The starting design is a 120-residue nanobody (VHH) that sits against the N-terminal strand and a neighbouring helix of a GNAT superfamily N-acetyltransferase from Armatimonas. Every structure and every statement about binding here comes from computation, not from experiment.

Target sequence: MFTIKETSADSLLALRWRVLRPGRPESTTHFPGDDLPTTRHFAALDQKGEVIGCASVLEADSRLQLRGMATAPEWQGKGVGRAVLEAVHQYASHRALPLWCNARVSAVGFYEKNGWQVEGDRFEVPDVGPHYKMHYVTGRLPGPESPRLMPPTTKRPEAA

Starting nanobody: QLQLVESGGGLVQAGGSLRLSCTASGFARSMGWFRQGPGKEREFVASIIWRGGLTYYADSVKGRFTISRDNAKNTLYLQMNSLKSEDTAVYYCAASTEYVVGIEKFYDYWGKGTRVTVSS

Co-folded model of the target and the binder:
């Protein structure tokens, strides 16, 4: 049981550190652009208000970049990551801006199942590993609560 | 002022099936079903987030209950199969304008409930 809320970057640092930067200095949990007024931060919160999932959206060059996607290990396979991602999708749709990310290779399957496509070739991110650039395919009309052919529960990988 | 009206409750034998409906008068980003059995606290049953693709279930009903939404009719359904006596409860439709899965205090709109009685 959880809820999705927009929040501050500071609320996400512990989960980013645990999941995206394990064993690294805590300073590496601060991402460039986190404090920009146009950057949006989304959290999944459990019943106690603890952050169990997160993602951030950076606006630059009339595009939205998804970054810092993480799910707490004990919440994986429970649909938390899909719910956070769907909140990001709705935000991007509301803004009518293209949405993209640099996805870890291990996360490509998750994004493809959720309407994203790989763009270009694999590349290395220093100290993080192999990645693909991916973009969200916006081919649906905006509208009230239409059912989609989305799969049920999906495990959440990280995004760089 | 979102209004929710449940229907489809009744008396059913154990092992039987029942389908609940909830008609909403307006937009809701999250909808779900809760239930309150005799002498028990209200508990989460199932939820669906907008677009109908993301569904969540309490462990006690997984594999037996199916939540769905008809967006054209603005109607939420709960298909209940393999009913057990412990499924006896008043079933409530709930809605939120926010993303929420099963945390009762974040559902702002509630129906009056529909009674389901499962006899042995």
């Amino acid at each position: 049981m959880f809820t999705i809320k927009e929040t501050s970057a500071d609320s996400l640092l512990a989960l980013r550190w645990r999941v995206l930067r394990p064993g690294r200095p805590e300073s590496t949990t601060h991402f460039p652009g986190d404090d920009l007024p146009t950057t949006r931060h989304f959290a999944a919160l459990d019943q106690k208000g603890e952050v169990i999932g997160c993602a951030s959206v950076l606006e630059a060059d009339s595009r939205l970049q998804l970054r810092g996607m993480a799910t707490a290990p004990e919440w994986q396979g429970k649909g938390v990551g899909r719910a956070v991602l769907e909140a990001v999708h709705q935000y991007a749709s509301h803004r009518a801006l293209p949405l993209w990310c640099n996805a870890r290779v291990s996360a490509v399957g998750f994004y493809e199942k959720n309407g994203w496509q790989v763009e270009g070739d694999r590349f290395e991110v220093p100290d993080v590993g192999p990645h693909y650039k991916m973009h969200y395919v916006t081919g649906r009309l905006p509208g009230p609560e239409s059912p989609r052919l989305m799969p049920p529960t999906t495990k959440r990988p990280e995004a760089a | 002022q979102l209004q929710l009206v449940e229907s489809g409750g009744g008396l059913v034998q154990a092992g039987g099936s029942l389908r609940l409906s909830c008609t909403a008068s307006g937009f809701a980003r999250s909808m779900g079903w809760f239930r309150q059995g005799p002498g028990k606290e209200r508990e989460f049953v199932a939820s669906i987030i907008w677009r109908g693709g993301l569904t969540y279930y309490a462990d006690s009903v997984k594999g037996r209950f199916t939540i769905s939404r008809d967006n054209a009719k603005n109607t939420l359904y709960l298909q209940m199969n393999s009913l057990k006596s412990e499924d006896t409860a008043v079933y409530y439709c709930a809605a939120s304008t926010e993303y929420v899965v099963g945390i009762e205090k974040f559902y702002d709109y509630w129906g009056k409930g529909t009674r389901v009685t499962v006899s042995s």

Residues are numbered sequentially along each chain, not by an antibody scheme. The binder's CDR3 loop runs alongside the strand, with Y99 and V101 forming main-chain hydrogen bonds to target I4 and F2. In and beside CDR2, binder W50 lies against target E86, L54 against target R82 and E86, and Y56 against target F2 and G79. Each round mutates the template, meaning the best design so far.

## Round 1: position 103

I103->F gives a poorer predicted binder than the starting design. The isoleucine nestles among target M1, F2, T3 and Q47, whereas the variant cannot be placed with confidence. A rigid aromatic ring may fit this spot less well than a branched aliphatic chain.

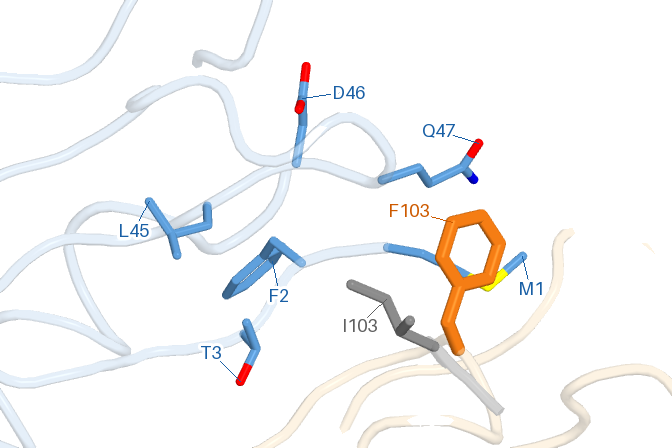
I103->F beside target M1, F2, T3 and Q47, with the old side chain gray, the new one orange and target residues blue. Only one of the repeated predictions is pictured each time, with dashes for its possible hydrogen bonds; some don't hold up in repeat predictions, and the text doesn't count them.

## Round 2: positions 50 and 56

With W50->S and Y56->Q together, predicted affinity decreases. In the template, W50 contacts target E86, while Y56 covers target F2 and G79 and hydrogen-bonds to the latter's backbone. The variant has no reliable pose, and the cost cannot be assigned to either mutation alone.

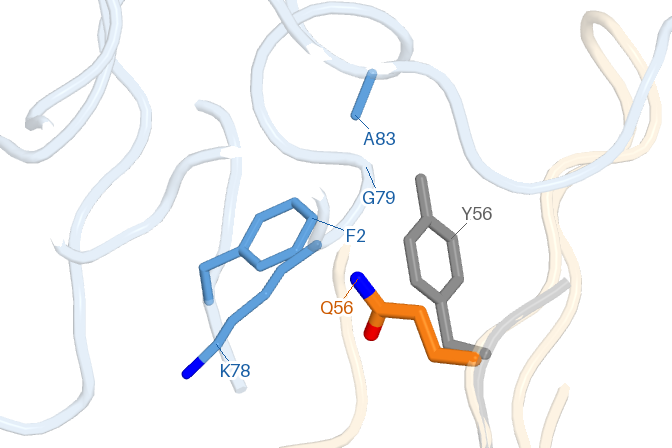
Y56->Q overlaid on the template's pose, near target F2, K78, G79 and A83.

## Round 3: position 52

G52->R comes out ahead in the prediction and becomes the template. The glycine has no steady contact, while the arginine rests against target E86, an acidic residue suited to its positive charge. The pose also shifts: binder I49 meets target A83, and R51 replaces Y99 as the binder's hydrogen-bond partner for target Q90. The benefit may owe something to this resettling.

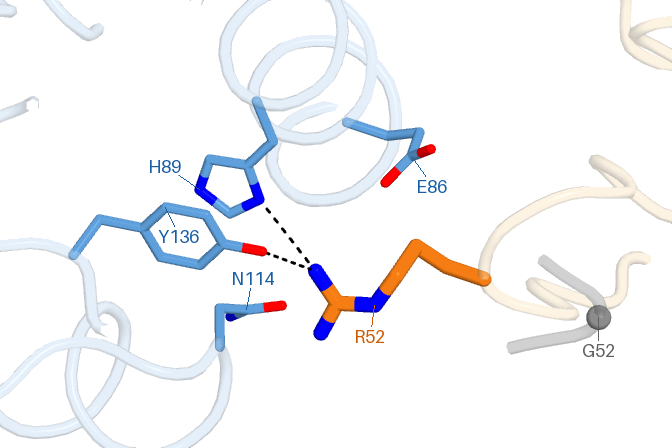
G52->R near target E86, H89 and N114, with the old binder overlaid on the new pose.

## Round 4: position 51

R51->I is predicted to destabilize the complex severely. The arginine forms a salt bridge with target E86 and a hydrogen bond to target Q90. An isoleucine side chain can supply neither, which plausibly explains why the variant finds no dependable position.

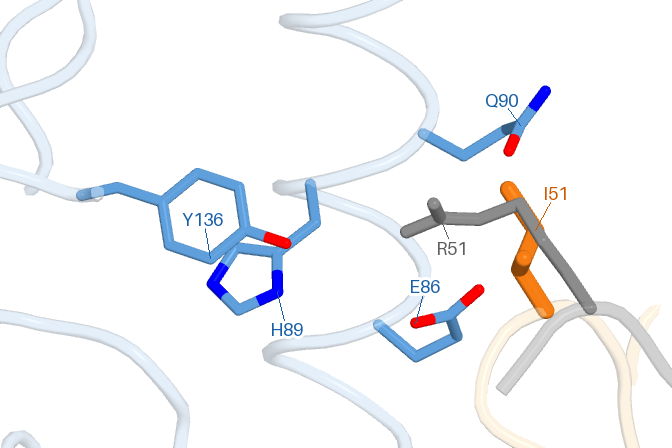
R51->I overlaid on the template's pose, near target E86, H89 and Q90.

## Round 5: position 100

Predicted affinity decreases sharply with V100->H. The valine lies against target T3, between the binder residues that pair with the strand, and the variant's pose is uncertain. Beta-branched valine favors an extended backbone, so the larger, more polar histidine may disturb that pairing.

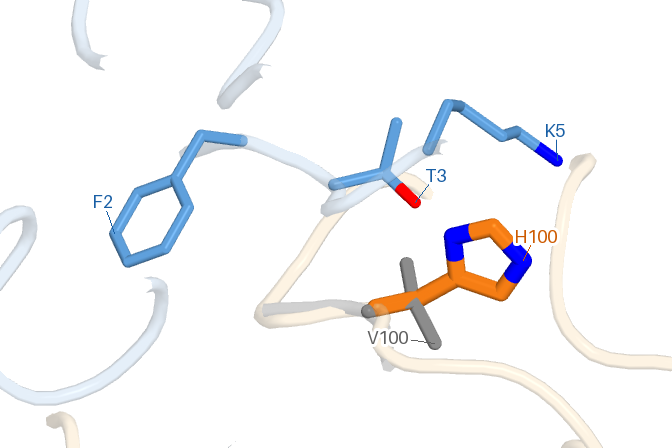
V100->H overlaid on the template's pose, beside target F2, T3 and K5.

## Round 6: position 54

L54->E comes out far behind in the prediction. The leucine leans on target R82, and although glutamate could in principle pair with that arginine, no convincing complex emerges. Lost nonpolar contact and repulsion from nearby target E86 are both plausible causes.

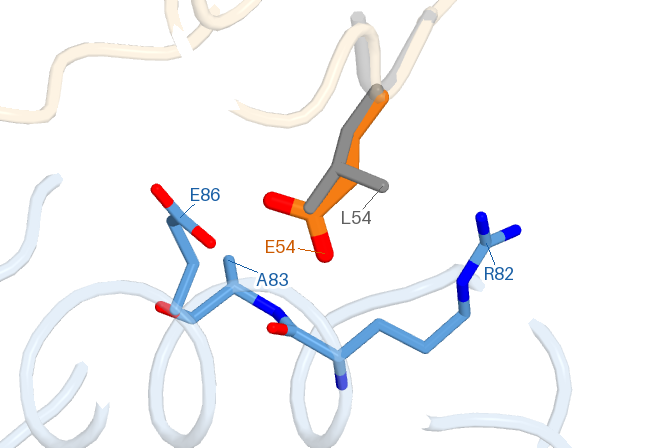
L54->E overlaid on the template's pose, near target R82, A83 and E86.

## Round 7: position 50

W50->G makes a far better predicted binder and is carried forward. In the current template the tryptophan no longer has a steady partner, and the glycine only grazes target E86. Binder R51 loses its hydrogen bond to target Q90, and R52 its packing against target E86, so the contacts do not explain the gain. Removing a bulky ring may relieve crowding or let CDR2 bend more comfortably.

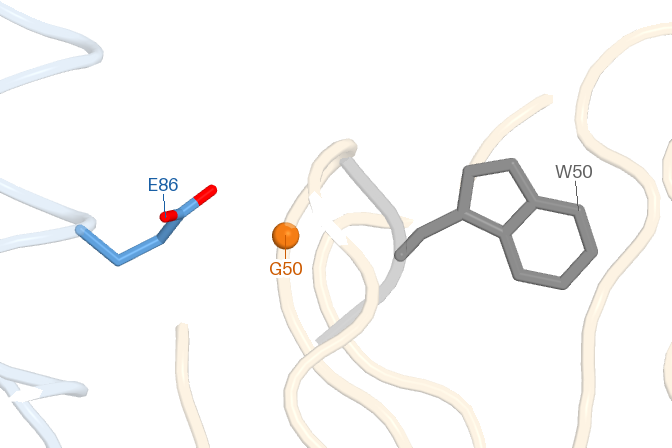
W50->G beside target E86.

## Round 8: position 99

Y99->S causes a large decrease in predicted affinity. Serine keeps the main-chain hydrogen bonds to target T3 and I4 and still touches I4, but it falls short of target E86 and A87. Binder I49 also leaves target A83. New contacts elsewhere, including a salt bridge from binder E98 to target K5, do not compensate. The ring appears to matter because it spans strand and helix.

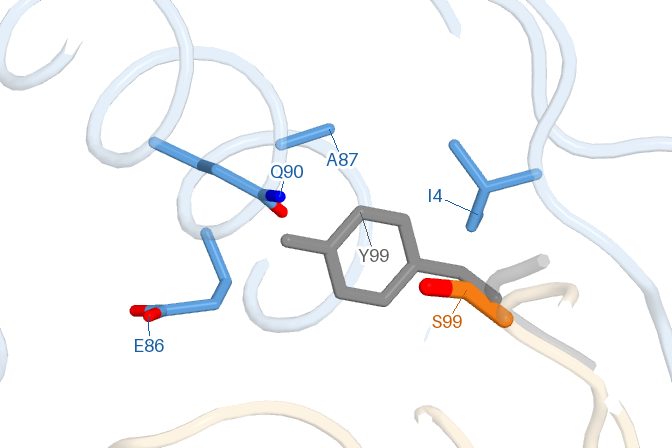
Y99->S among target I4, E86, A87 and Q90.

## Round 9: positions 28 and 97

The pair A28->G and T97->S is predicted to stabilize the complex, and both mutations join the template. Neither original residue has a steady contact; afterward, G28 brushes target P144 and M150, while S97 still has none. The pose shifts, letting binder R52 pack against target E86 and hydrogen-bond to it through the main chain, while binder E98 forms a salt bridge with target K5. Smaller side chains may help the loops settle, though the separate effects are unknown.

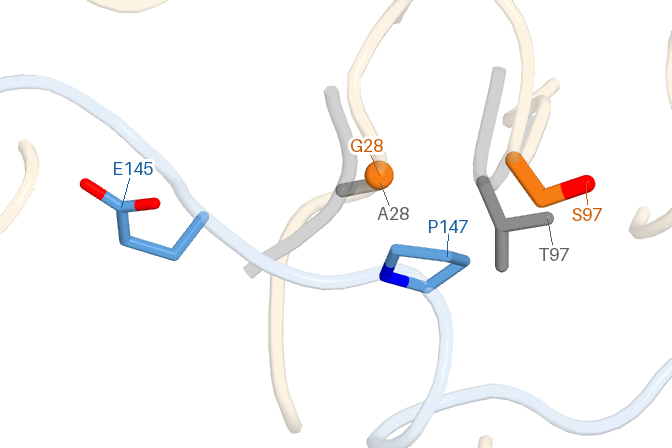
T97->S and A28->G with target E145 and P147, the old binder overlaid on the new pose.

## Round 10: position 106

F106->V leaves predicted affinity about the same, and the template stands. The phenylalanine lies across target T3 and K5, whereas valine scarcely reaches T3. Binder F44 also loses touch with target M1. These contacts apparently contribute little.

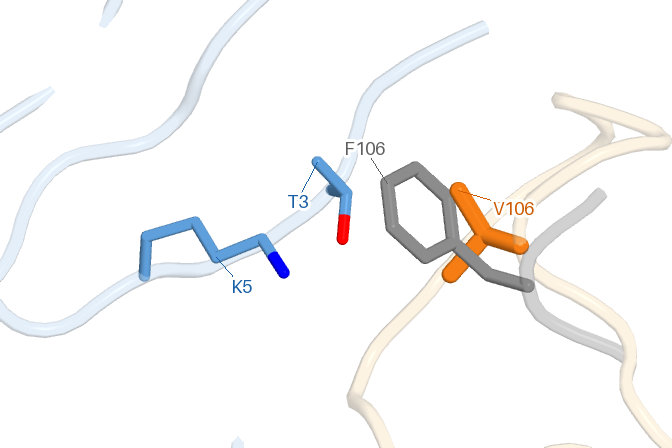
F106->V beside target T3 and K5.

## Round 11: position 52

R52->S comes out roughly level in the prediction, so arginine stays. The arginine packs against and bonds to target E86 and N114, including a salt bridge to the glutamate. Serine keeps the main-chain hydrogen bond to target E86 and bonds to it through its hydroxyl as well. A small hydrogen-bond donor seems able to stand in for the charge.

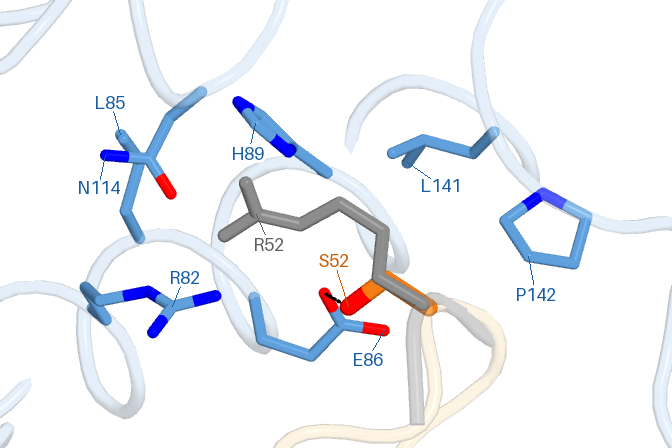
R52->S near target E86, H89, N114 and L141.

## Round 12: positions 99 and 101

Combining Y99->T with V101->D yields a far poorer predicted binder, with no trustworthy pose. The first mutation removes the ring that reaches target E86 and A87, and the second puts a charge where valine lies against target F2. Either could undermine the pairing with the strand, and this round does not separate them.

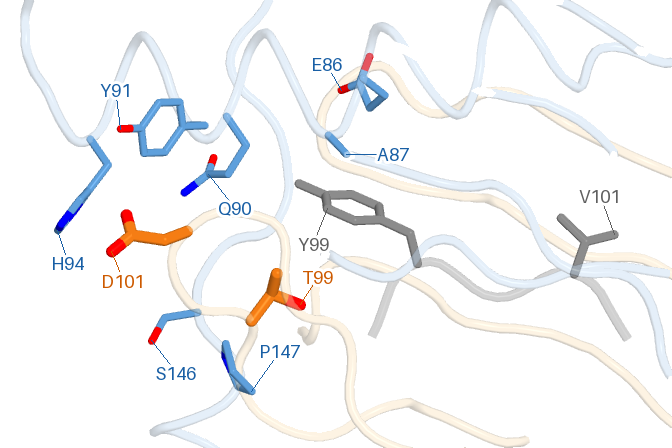
Y99->T and V101->D overlaid on the template's pose, with target E86, A87, Q90 and Y91.

## Round 13: positions 99 and 102

Y99->F with G102->Y is predicted to destabilize the complex greatly, and the variant's placement is unresolved. Phenylalanine retains the ring that meets target I4, E86 and A87 in the template, but lacks the hydroxyl. Binder G102 only skims target M1, and a tyrosine there may crowd the site or strain the loop. Either mutation, or both, could be responsible.

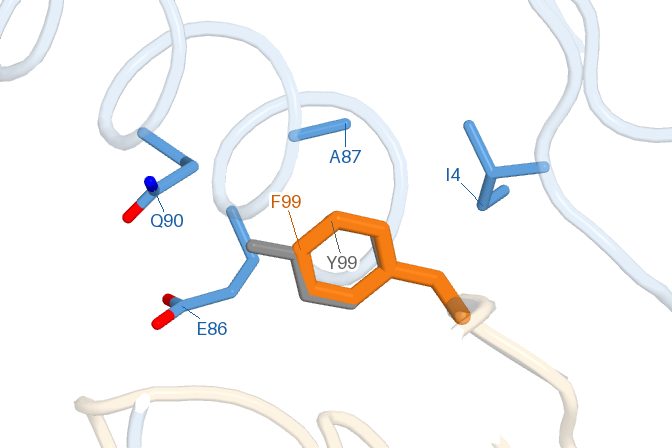
Y99->F overlaid on the template's pose, among target I4, E86, A87 and Q90.

## Round 14: position 52

With R52->L, predicted affinity decreases steeply. Leucine touches target L141 and gives up the arginine's bonds to target E86 and N114. Since serine is tolerated here, the likely cause is lost hydrogen bonding to the glutamate, more than lost length or charge.

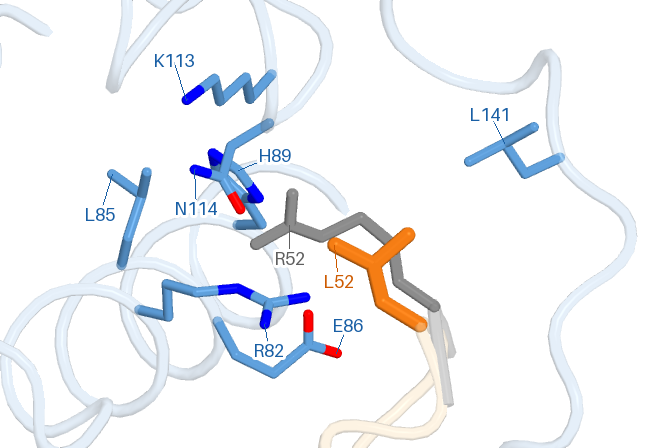
R52->L near target E86, H89, N114 and L141.

## Round 15: positions 27 and 109

F27->L and Y109->W together give a comparable predicted binder and are not retained. Binder position 27 trades packing against target P144 for glancing contact with target P147 and L149. Position 109 exchanges a hydrogen bond to the backbone of target M150 for contact with target P151. This proline-rich tail seems to accommodate different partners.

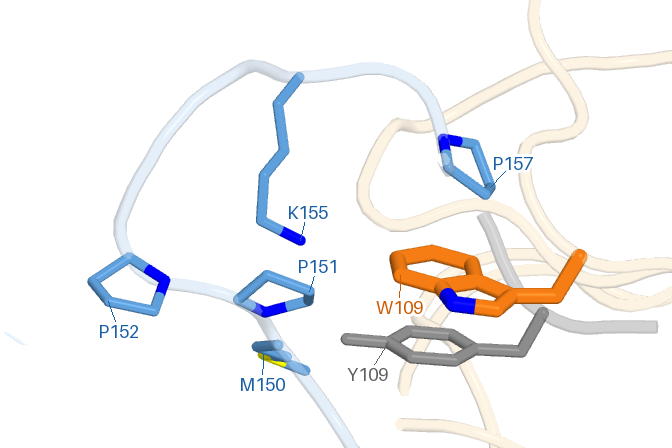
Y109->W beside target M150, P151 and P152.

## Round 16: positions 52 and 103

The combination of R52->L and I103->F falls far behind in the prediction. Leucine touches target E86 and P142 without the arginine's polar bonds. Phenylalanine keeps the isoleucine's partners and adds target D46, but binder F44 parts from target M1 and binder Y99 from target E86. Each mutation is also unfavorable alone, and round 14 suggests the leucine suffices for a large loss.

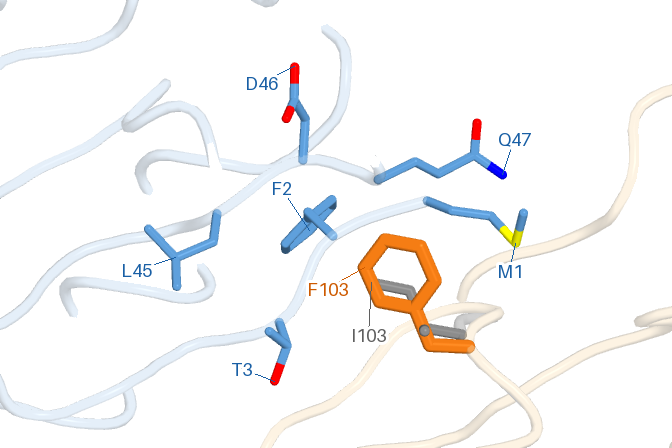
I103->F among target M1, F2, T3, D46 and Q47.

## Round 17: positions 101 and 102

V101->T plus G102->Q produces a much poorer predicted binder that settles into no clear pose. Threonine resembles valine in shape but would bring a hydroxyl to the nonpolar contact with target F2. Glutamine adds bulk near target M1 and restricts the backbone more than glycine does. Their contributions cannot be told apart.

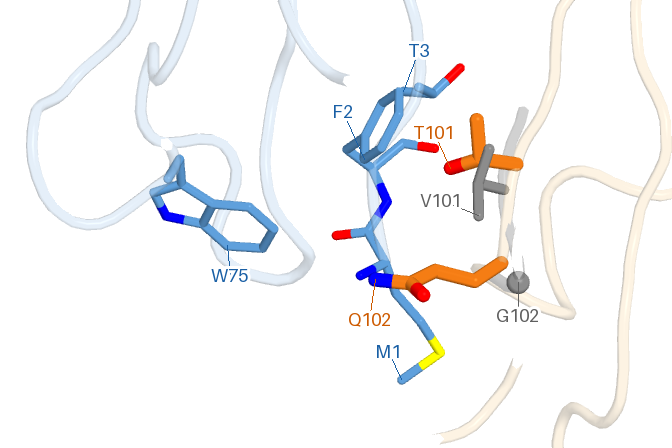
V101->T and G102->Q overlaid on the template's pose, near target M1, F2, T3 and W75.

## Round 18: position 99

Y99->T alone is predicted to destabilize the complex strongly. Like serine, threonine preserves the main-chain bonds to target T3 and I4 but loses contact with target E86 and A87. Strand pairing thus appears insufficient without a side chain that reaches the helix.

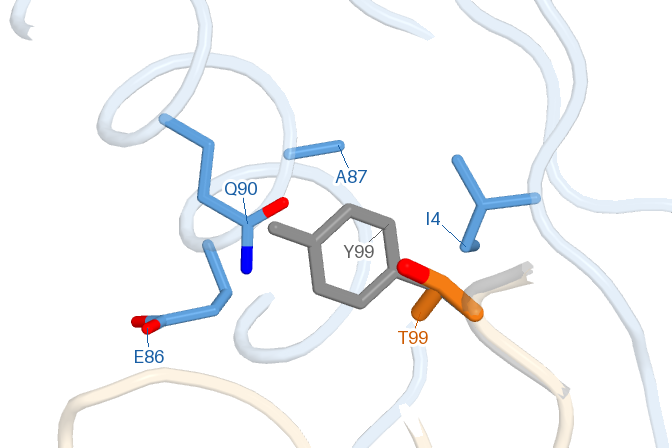
Y99->T among target I4, E86, A87 and Q90.

## The final design and the target's preferences

The best predicted binder of the series is the template from round 9, carrying A28->G, W50->G, G52->R and T97->S. It comes out far ahead of the starting design in the prediction, and its interface is modelled with confidence.

Final nanobody: QLQLVESGGGLVQAGGSLRLSCTASGFGRSMGWFRQGPGKEREFVASIIGRRGLTYYADSVKGRFTISRDNAKNTLYLQMNSLKSEDTAVYYCAASSEYVVGIEKFYDYWGKGTRVTVSS

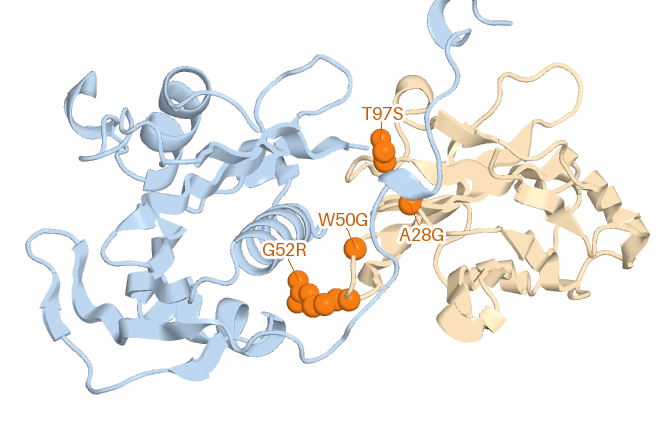
The whole final complex, with the target pale blue, the binder pale orange and side chains that differ from the start as orange spheres.

The predictions favor a CDR3 that pairs its backbone with target F2 through I4. They favor tyrosine at binder position 99, bridging to the helix, over short polar residues, and valine at 100 and isoleucine at 103 over the ring-bearing replacements tried. Binder V101 and G102 are best retained, although they are changed only alongside other mutations.

Around target E86, the predictions favor arginine at binder position 51, a hydrogen-bond donor such as arginine or serine at 52, and leucine at 54. In the final model, R51 bonds to target E86 through its backbone and forms its salt bridge with target E145. Glycine is preferred to tryptophan at binder position 50, and the smaller G28 and S97 are favored as a pair. The changes to avoid in CDR2 are aliphatic side chains at 51 or 52 and a negative charge at 54. Binder positions 27, 106 and 109 appear more forgiving, accepting the hydrophobic substitutes tried with little change in predicted affinity.